Client: How does a nanobody grip a site that mixes greasy aromatic surface with acidic, basic and polar groups, all of which cost something to strip of water? My target is a bacterial peptidyl-prolyl cis-trans isomerase.

Target sequence: MITFKTNLGDIKIELDFDKAPITAKNFQQYAQDGFYNGTIFHRVIKGFMAQGGGFEPGMAEKDSREPIKNEASNGLSNKRGTLAMARTQDPHSASAQFFINLVDNDFLNFKDESLHGWGYCVFGEVTEGMEVVDKMALVETGRMGFHDDVPKDEIIIQETLVE

Starting nanobody: EVQLVESGGGLVQPGGSLRLSCAASGFSFRFNNMYWVRQAPGKGLEWVSEINYRGDEKKYPDSVKGRFTISRDNAKNTLYLQMNSLRPEDTAVYYCAKERAQPLYQYVHYRGQGTLVTVSS

This is the structural model for those sequences.
Amino acid sequence: MITFKTNLGDIKIELDFDKAPITAKNFQQYAQDGFYNGTIFHRVIKGFMAQGGGFEPGMAEKDSREPIKNEASNGLSNKRGTLAMARTQDPHSASAQFFINLVDNDFLNFKDESLHGWGYCVFGEVTEGMEVVDKMALVETGRMGFHDDVPKDEIIIQETLVE
Amino acid sequence: EVQLVESGGGLVQPGGSLRLSCAASGFSFRFNNMYWVRQAPGKGLEWVSEINYRGDEKKYPDSVKGRFTISRDNAKNTLYLQMNSLRPEDTAVYYCAKERAQPLYQYVHYRGQGTLVTVSS
């Protein structure tokens, strides 16, 4: 059980160590290390997802650890309220950044082990505070440097509790 | 902030060689896959090379394969592109790049100001 205490309220997350053991351990370790404290939700798209865990205010990228392999073939679906790992085009490039699905995003699910078929690994879900995540989608967004969809009023993880 | 600073461009005759460098800061260079892209006058961006974060997998399109070599020095946070047997069609601004982590493949990357390579007799 991980709690993000944000300036918009608390979000409680349950991790799936059975179906996403590498991914859930990796996320828990970042949380235990305090890595997410002071990070923002830097990319929020209404009707899609809210992404965070990699940047501090001003879009300063935090140093992350070695990437992990993609566990998206685990049978979990990108349904509203689930957490999945963000990554680059390389299917095995996830490290710290994650997103919370605001709606069911079935097109993000694993299809096959091709470049375009790998999808995004679900590793947990919001158990309390989904209304806080929904508030994120109401914040006006804009461009900042190379980044689009950046909340103009920062949404920041103030503290992380690992139970 | 992510900063990428390319250097080593210049004017060279066909058949010549250049070595490009990219100084990186503001991110975990040693854990990021890195790329070279280029933009010829009046054209869009073209992928030129890719190297994984360990440095043990390197990829090239057919247009440069066998002539260009990507490499990295993780201790110096520096990416390199060795360009040999240069041709006039290699004339472009060359950019060092890294991708953002995000769902949905939209080609989105950080890049520097670039370094101009002109191949002309």
């Amino acid at each position: 059980m991980i709690t993000f205490k944000t300036n918009l309220g608390d979000i409680k997350i349950e991790l799936d160590f059975d179906k996403a053991p590498i991914t859930a351990k990796n996320f828990q370790q970042y949380a235990q290390d305090g890595f997410y404290n002071g990070t923002i939700f830097h990319r929020v798209i209404k009707g899609f997802m809210a992404q965070g865990g990699g940047f501090e205010p001003g879009m300063a990228e935090k140093d992350s650890r070695e990437p992990i392999k993609n566990e998206a073939s685990n049978g979990l679906s990108n349904k509203r309220g689930t957490l999945a790992m963000a990554r680059t085009q390389d299917p095995h490039s996830a490290s710290a950044q994650f997103f919370i699905n605001l709606v069911d995003n079935d097109f993000l699910n694993f299809k096959d082990e091709s470049l375009h078929g790998w999808g995004y690994c679900v590793f947990g879900e919001v158990t309390e505070g989904m209304e806080v995540v929904d508030k994120m989608a109401l914040v006006e967004t804009g461009r900042m440097g190379f980044h689009d969809d950046v909340p103009k009023d920062e949404i920041i993880i103030q503290e992380t509790l690992v139970e | 902030e992510v900063q990428l600073v390319e250097s080593g461009g210049g004017l060279v005759q066909p058949g010549g060689s250049l070595r490009l460098s990219c100084a990186a800061s503001g991110f975990s260079f040693r854990f990021n896959n890195m790329y070279w892209v280029r933009q010829a006058p009046g054209k869009g961006l073209e992928w030129v090379s890719e190297i994984n974060y360990r440095g043990d997998e390197k990829k090239y399109p057919d247009s440069v394969k066998g002539r260009f070599t990507i490499s990295r020095d993780n201790a110096k946070n520096t990416l390199y592109l060795q360009m040999n047997s240069l041709r006039p069609e290699d004339t472009a601004v060359y950019y060092c790049a890294k991708e953002r982590a995000q769902p949905l493949y939209q080609y989105v990357h950080y890049r520097g100001q670039g370094t101009l390579v002109t191949v002309s007799s």

Consultant: It has to cover the nonpolar surface while giving buried polar groups new partners. The structures and binding outcomes here are all predicted, not measured. Numbering is sequential along each chain, with no antibody scheme, and every change is in the binder.

Client: In CDR1, Phe31 rests against target Arg65, Glu66 and Pro67. True or false: p.Phe31Asn would outperform the starting design.

Consultant: False, it is predicted to underperform. Asparagine hydrogen-bonds to the target backbone at Ser64 and Arg65, but binder Tyr53 and Arg54 lose their polar links to target Glu66. A broad ring probably seats this loop better.

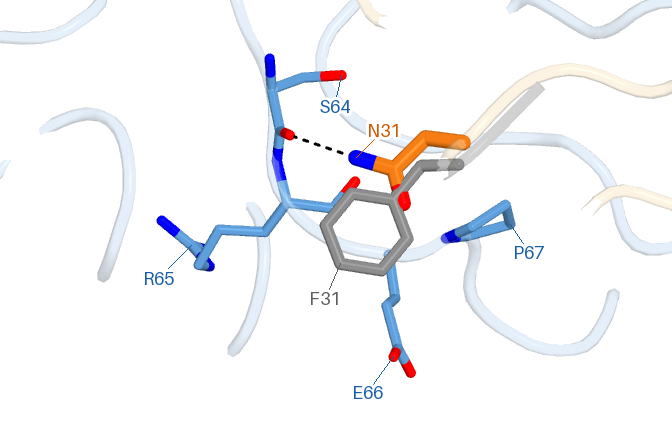
p.Phe31Asn beside target Ser64 to Pro67, with the old side chain gray, the new one orange and target residues blue. Only one of the repeated predictions is pictured each time, with dashes for its possible hydrogen bonds; only those that persist from model to model count as bonds in the text.

Client: In CDR3, Leu104 touches target Phe48 and Phe107, and its backbone hydrogen-bonds to Tyr120. Is p.Leu104Gly worth synthesizing for tighter binding?

Consultant: Likely yes: predicted binding improves, making this the running best. Glycine gives up the side-chain packing but keeps the backbone bond. The contacts don't explain the gain; perhaps the loop needs room or backbone freedom here.

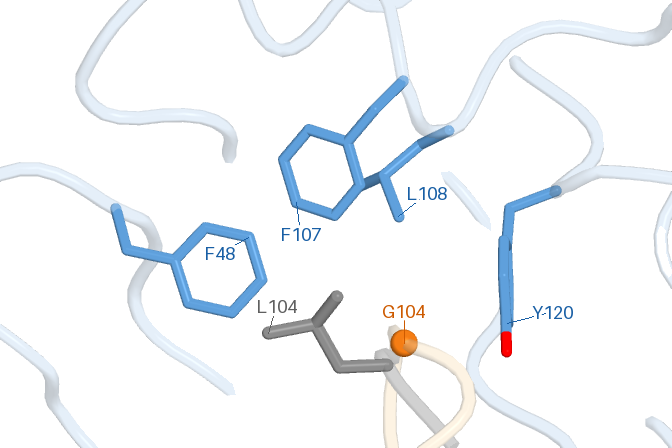
p.Leu104Gly among target Phe48, Phe107, Leu108 and Tyr120.

Client: Binder Glu99, in CDR3, lies against target Thr88 and Gln89, hydrogen-bonding to the latter's side chain and backbone. Tell me if p.Glu99Thr compromises binding.

Consultant: Yes, modelled binding is compromised. Threonine keeps everything except the bond to the Gln89 backbone, which it is probably too short to reach.

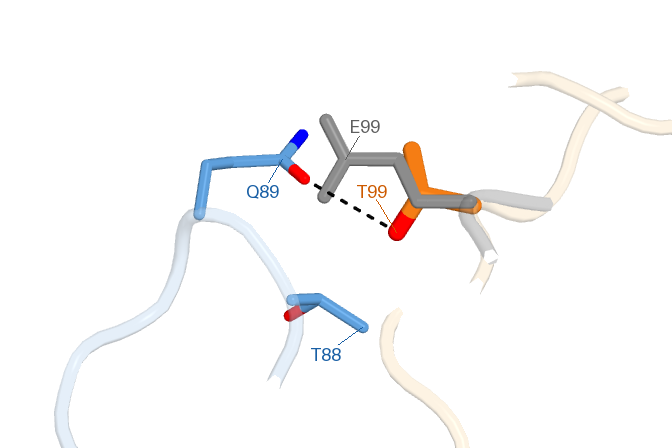
p.Glu99Thr beside target Thr88 and Gln89.

Client: His109 in CDR3 only grazes target Phe146. Can p.His109Phe out-bind the running best?

Consultant: Yes, it is predicted to, and the change is carried forward. Phenylalanine merely brushes target Gln89 and Phe146, but binder Tyr105 now meets target Tyr120, and binder Tyr107 hydrogen-bonds to target His116. The benefit may come from reshaping the loop, although some packing is lost and binder Arg100 ends up near target Arg43.

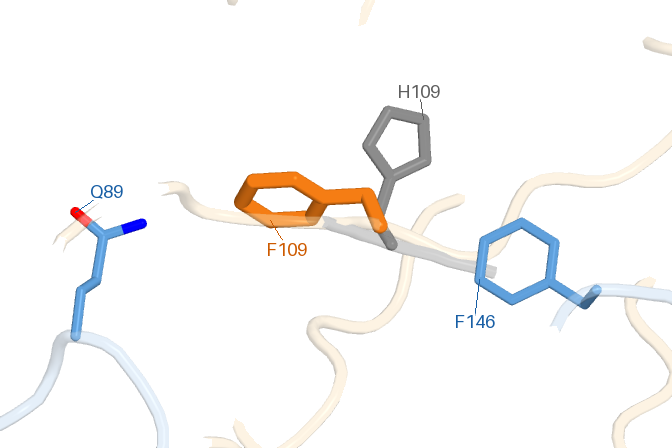
p.His109Phe near target Gln89 and Phe146.

Client: Besides that bond to His116, binder Tyr107 leans on target Gln89. True or false: p.Tyr107Pro would outperform the running best.

Consultant: False, the prediction is a tie, so tyrosine stays. Proline keeps the Gln89 contact without the His116 bond, suggesting that bond is dispensable.

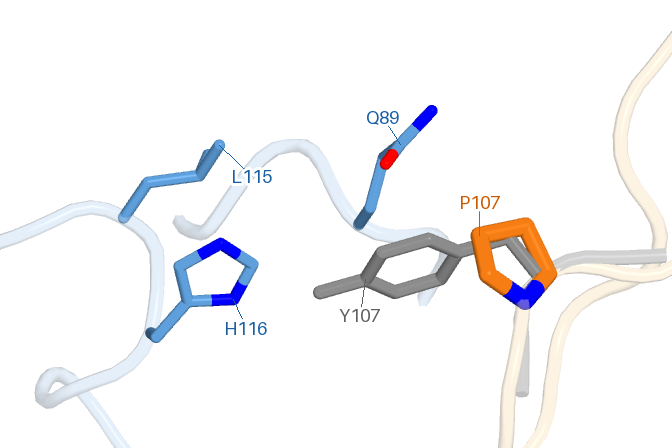
p.Tyr107Pro with target Gln89, Leu115 and His116.

Client: Binder Gly104 holds target Tyr120 through a backbone hydrogen bond. Is p.Gly104Ser worth making?

Consultant: No, it is expected to bind worse. That bond survives, but binder Tyr105 loses its packing against target Tyr120, and binder Tyr107 its bond to His116. Even a small side chain may disturb the turn.

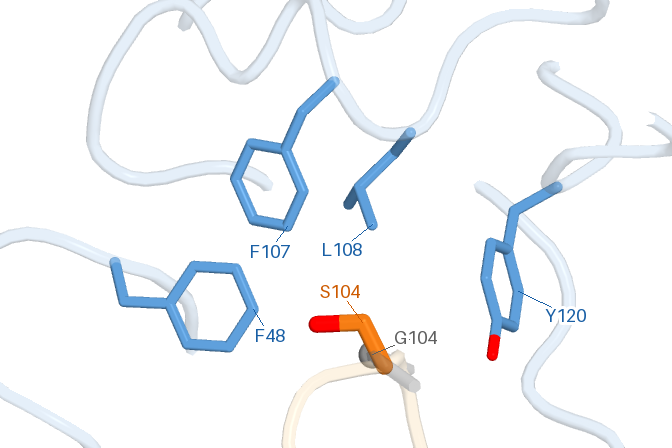
p.Gly104Ser among target Phe48, Phe107, Leu108 and Tyr120.

Client: Arg100 in CDR3 touches target His147 and sits close to Arg43. Does p.Arg100Ile compromise binding?

Consultant: It doesn't; it strengthens predicted binding and joins the running best. Isoleucine covers target Phe146 and His147, while binder Gln102 and the Pro103 backbone gain hydrogen bonds to Arg43. Binder Tyr105 reaches target Phe107, though Gly104 loses its backbone bond. Removing repulsion between positive charges and adding nonpolar contact plausibly both help.

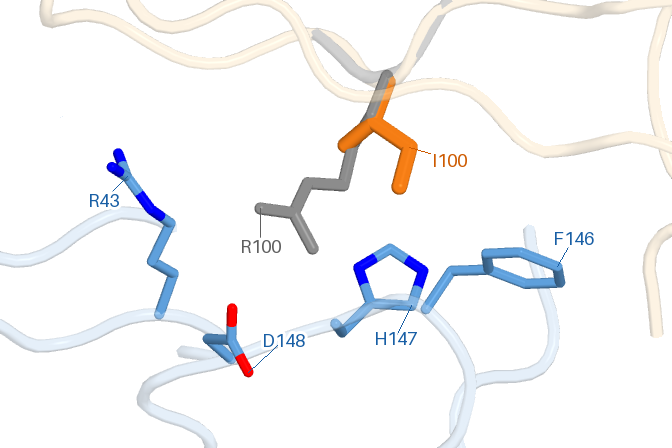
p.Arg100Ile with target Arg43, Phe146, His147 and Asp148.

Client: Tyr105 in CDR3 now nestles among target Phe107, Leu108, His116 and Tyr120. Can p.Tyr105Trp out-bind the running best?

Consultant: No, it ties in the predictions. Tryptophan retains only His116 and Tyr120, while binder Gly104 regains its backbone bond. The larger ring seems to offer no net benefit.

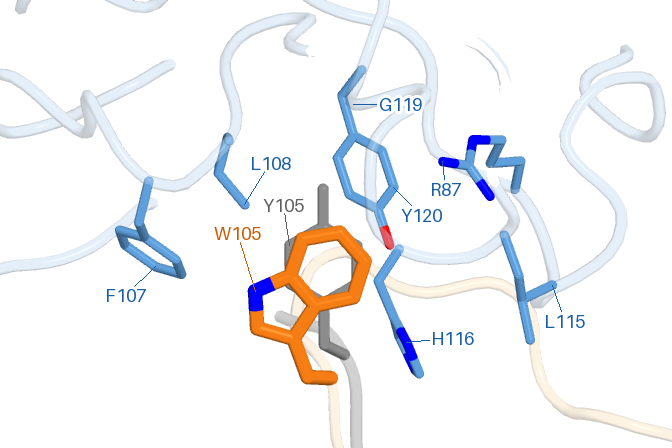
p.Tyr105Trp with target residues including Phe107, Leu108, His116 and Tyr120.

Client: Tyr110 in CDR3 lies against target Phe146 and His147, hydrogen-bonding to the histidine. True or false: p.Tyr110Arg would bind better than the running best.

Consultant: False, their computed binding is about level. Arginine keeps Phe146 and lets go of His147. That may be tolerable because binder Ile100 also covers this patch.

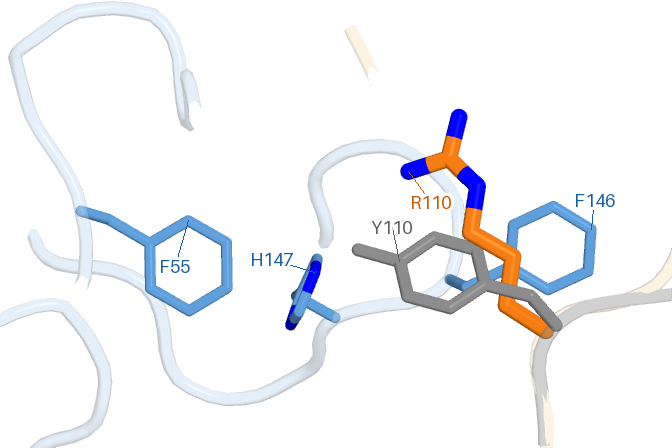
p.Tyr110Arg near target Phe55, Phe146 and His147.

Client: Binder Phe31 still spans target Arg65 to Pro67. Is p.Phe31Pro worth synthesizing?

Consultant: No, it is predicted to bind far worse. Proline only skims that stretch, and binder Tyr53 and Arg54 again lose their polar links to Glu66. As with asparagine, losing the aromatic face probably hurts, and proline may also distort CDR1.

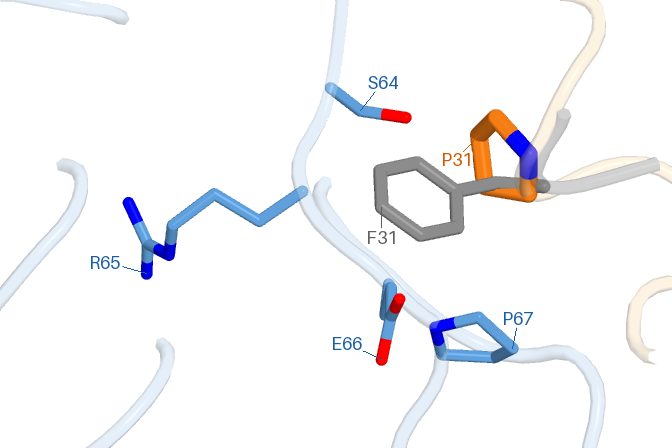
p.Phe31Pro beside target Ser64, Arg65, Glu66 and Pro67.

Client: In CDR2, Arg54 forms a salt bridge with target Glu66. Tell me if p.Arg54His weakens binding.

Consultant: No, predicted binding is intact, although histidine hardly reaches Glu66. The bridge may earn little more than it costs to pull its charges from water.

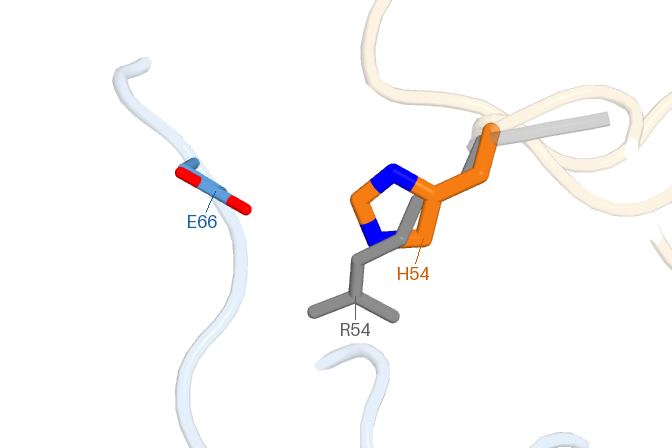
p.Arg54His near target Glu66.

Client: Ala101 in CDR3 touches target Arg87, and its backbone hydrogen-bonds to Gln51. Can p.Ala101Ser beat the running best?

Consultant: No, a tie is expected. Serine makes the same contacts, and its hydroxyl apparently finds nothing useful to add.

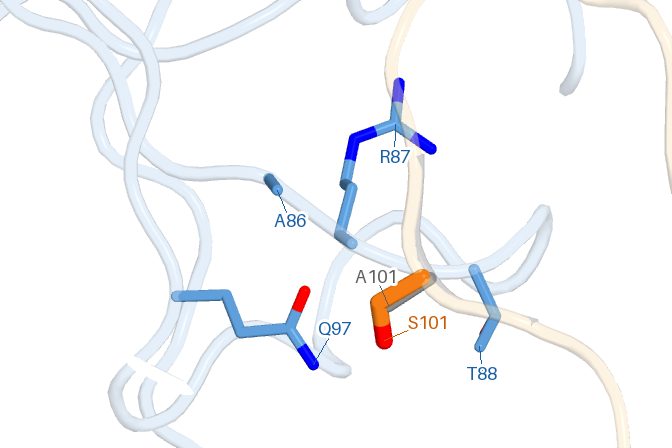
p.Ala101Ser with target Ala86, Arg87, Thr88 and Gln97.

Client: Binder Gly104 now has only glancing contact with target Phe48, Phe107, Leu108 and Tyr120. True or false: p.Gly104Phe would outperform the running best.

Consultant: False, it is modelled as binding worse. The ring meets target Phe107 and the backbone bond to Tyr120 returns, but binder Tyr105 loses Phe107. With leucine and serine also behind glycine, this turn seems to prefer no side chain.

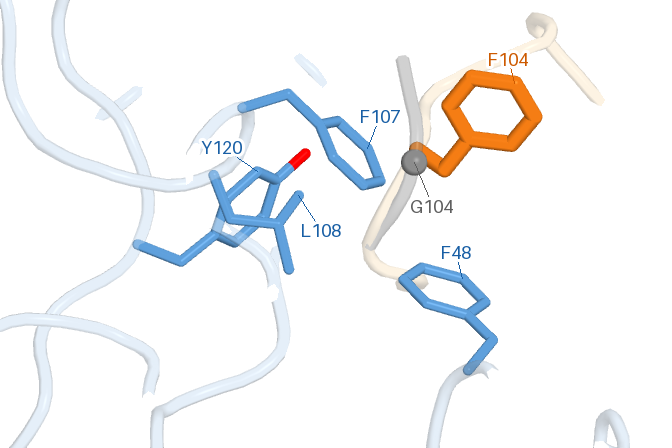
p.Gly104Phe among target Phe48, Phe107, Leu108 and Tyr120.

Client: Tyr53 in CDR2 rests on target Glu66 and Pro67 and hydrogen-bonds to the glutamate. Is p.Tyr53Trp worth making for a tighter grip?

Consultant: Probably not; predicted binding looks unchanged. Tryptophan preserves the packing without the hydrogen bond, so an aromatic face appears sufficient.

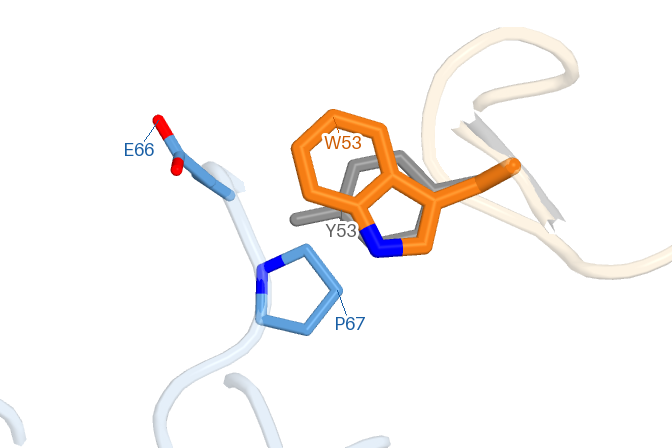
p.Tyr53Trp beside target Glu66 and Pro67.

Client: Binder Tyr105 still contacts target Phe107, Leu108, His116 and Tyr120. Does p.Tyr105Thr compromise binding?

Consultant: No, computed binding holds. Threonine makes no lasting target contact, while binder Pro103 picks up target Leu108. That may compensate, but the contacts don't fully explain the tie.

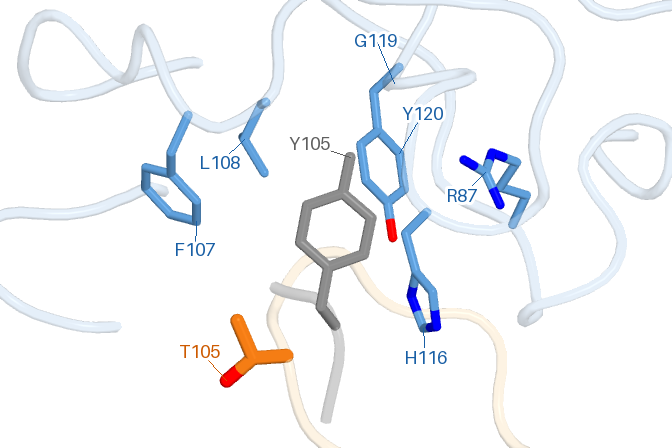
p.Tyr105Thr with target residues including Phe107, Leu108, His116 and Tyr120.

Client: Binder Arg54 remains paired with target Glu66. Can p.Arg54Leu out-bind the running best?

Consultant: No, they are predicted to be about equal. Leucine has no settled contact with the target, again suggesting the salt bridge contributes little.

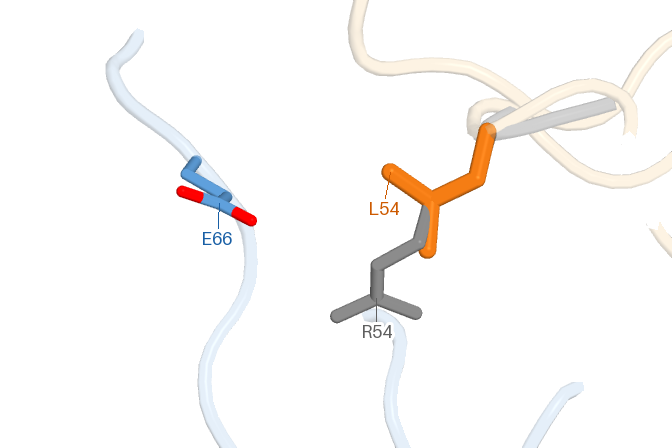
p.Arg54Leu near target Glu66.

Client: True or false: replacing that same bridging arginine, with p.Arg54Tyr, would improve binding.

Consultant: False, the two tie in the predictions, and arginine stays. Tyrosine hydrogen-bonds to target Glu66, but this position seems indifferent among the side chains tried.

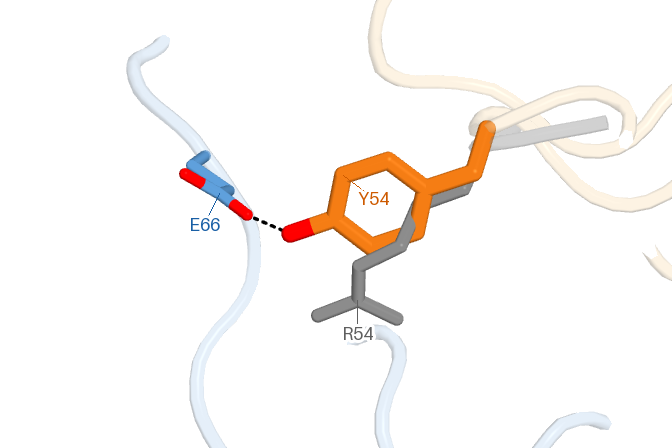
p.Arg54Tyr near target Glu66.

Client: Which design ranks highest overall?

Consultant: The one carrying p.Leu104Gly + p.His109Phe + p.Arg100Ile. It is predicted to bind far better than the start, with a confidently modelled interface.

Its sequence: EVQLVESGGGLVQPGGSLRLSCAASGFSFRFNNMYWVRQAPGKGLEWVSEINYRGDEKKYPDSVKGRFTISRDNAKNTLYLQMNSLRPEDTAVYYCAKEIAQPGYQYVFYRGQGTLVTVSS

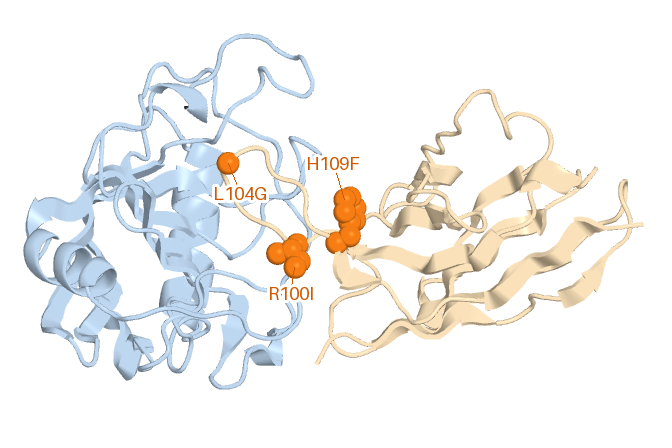
The final complex, with the target pale blue, the binder pale orange and side chains that differ from the start as orange spheres.

Client: So what does this target want from a binder?

Consultant: The predictions favor a CDR3 that sets Pro103 against target Phe48, Met49, Phe99 and Tyr120, with binder residues 101 to 103 hydrogen-bonding to target Gln51, Arg87 and Arg43, though no variant tests Gln102 or Pro103. Around that core, they favor glutamate's reach at binder position 99, nonpolar isoleucine at 100, glycine at 104 and phenylalanine at 109, plus the aromatic ring of Phe31 in CDR1.

Binder positions 53, 54, 101, 105, 107 and 110 tolerate the individual changes tried, without predicted gain. The predictions argue against a positive charge beside target Arg43, a side chain at binder position 104, a shorter residue at 99 and, most strongly, proline in place of Phe31.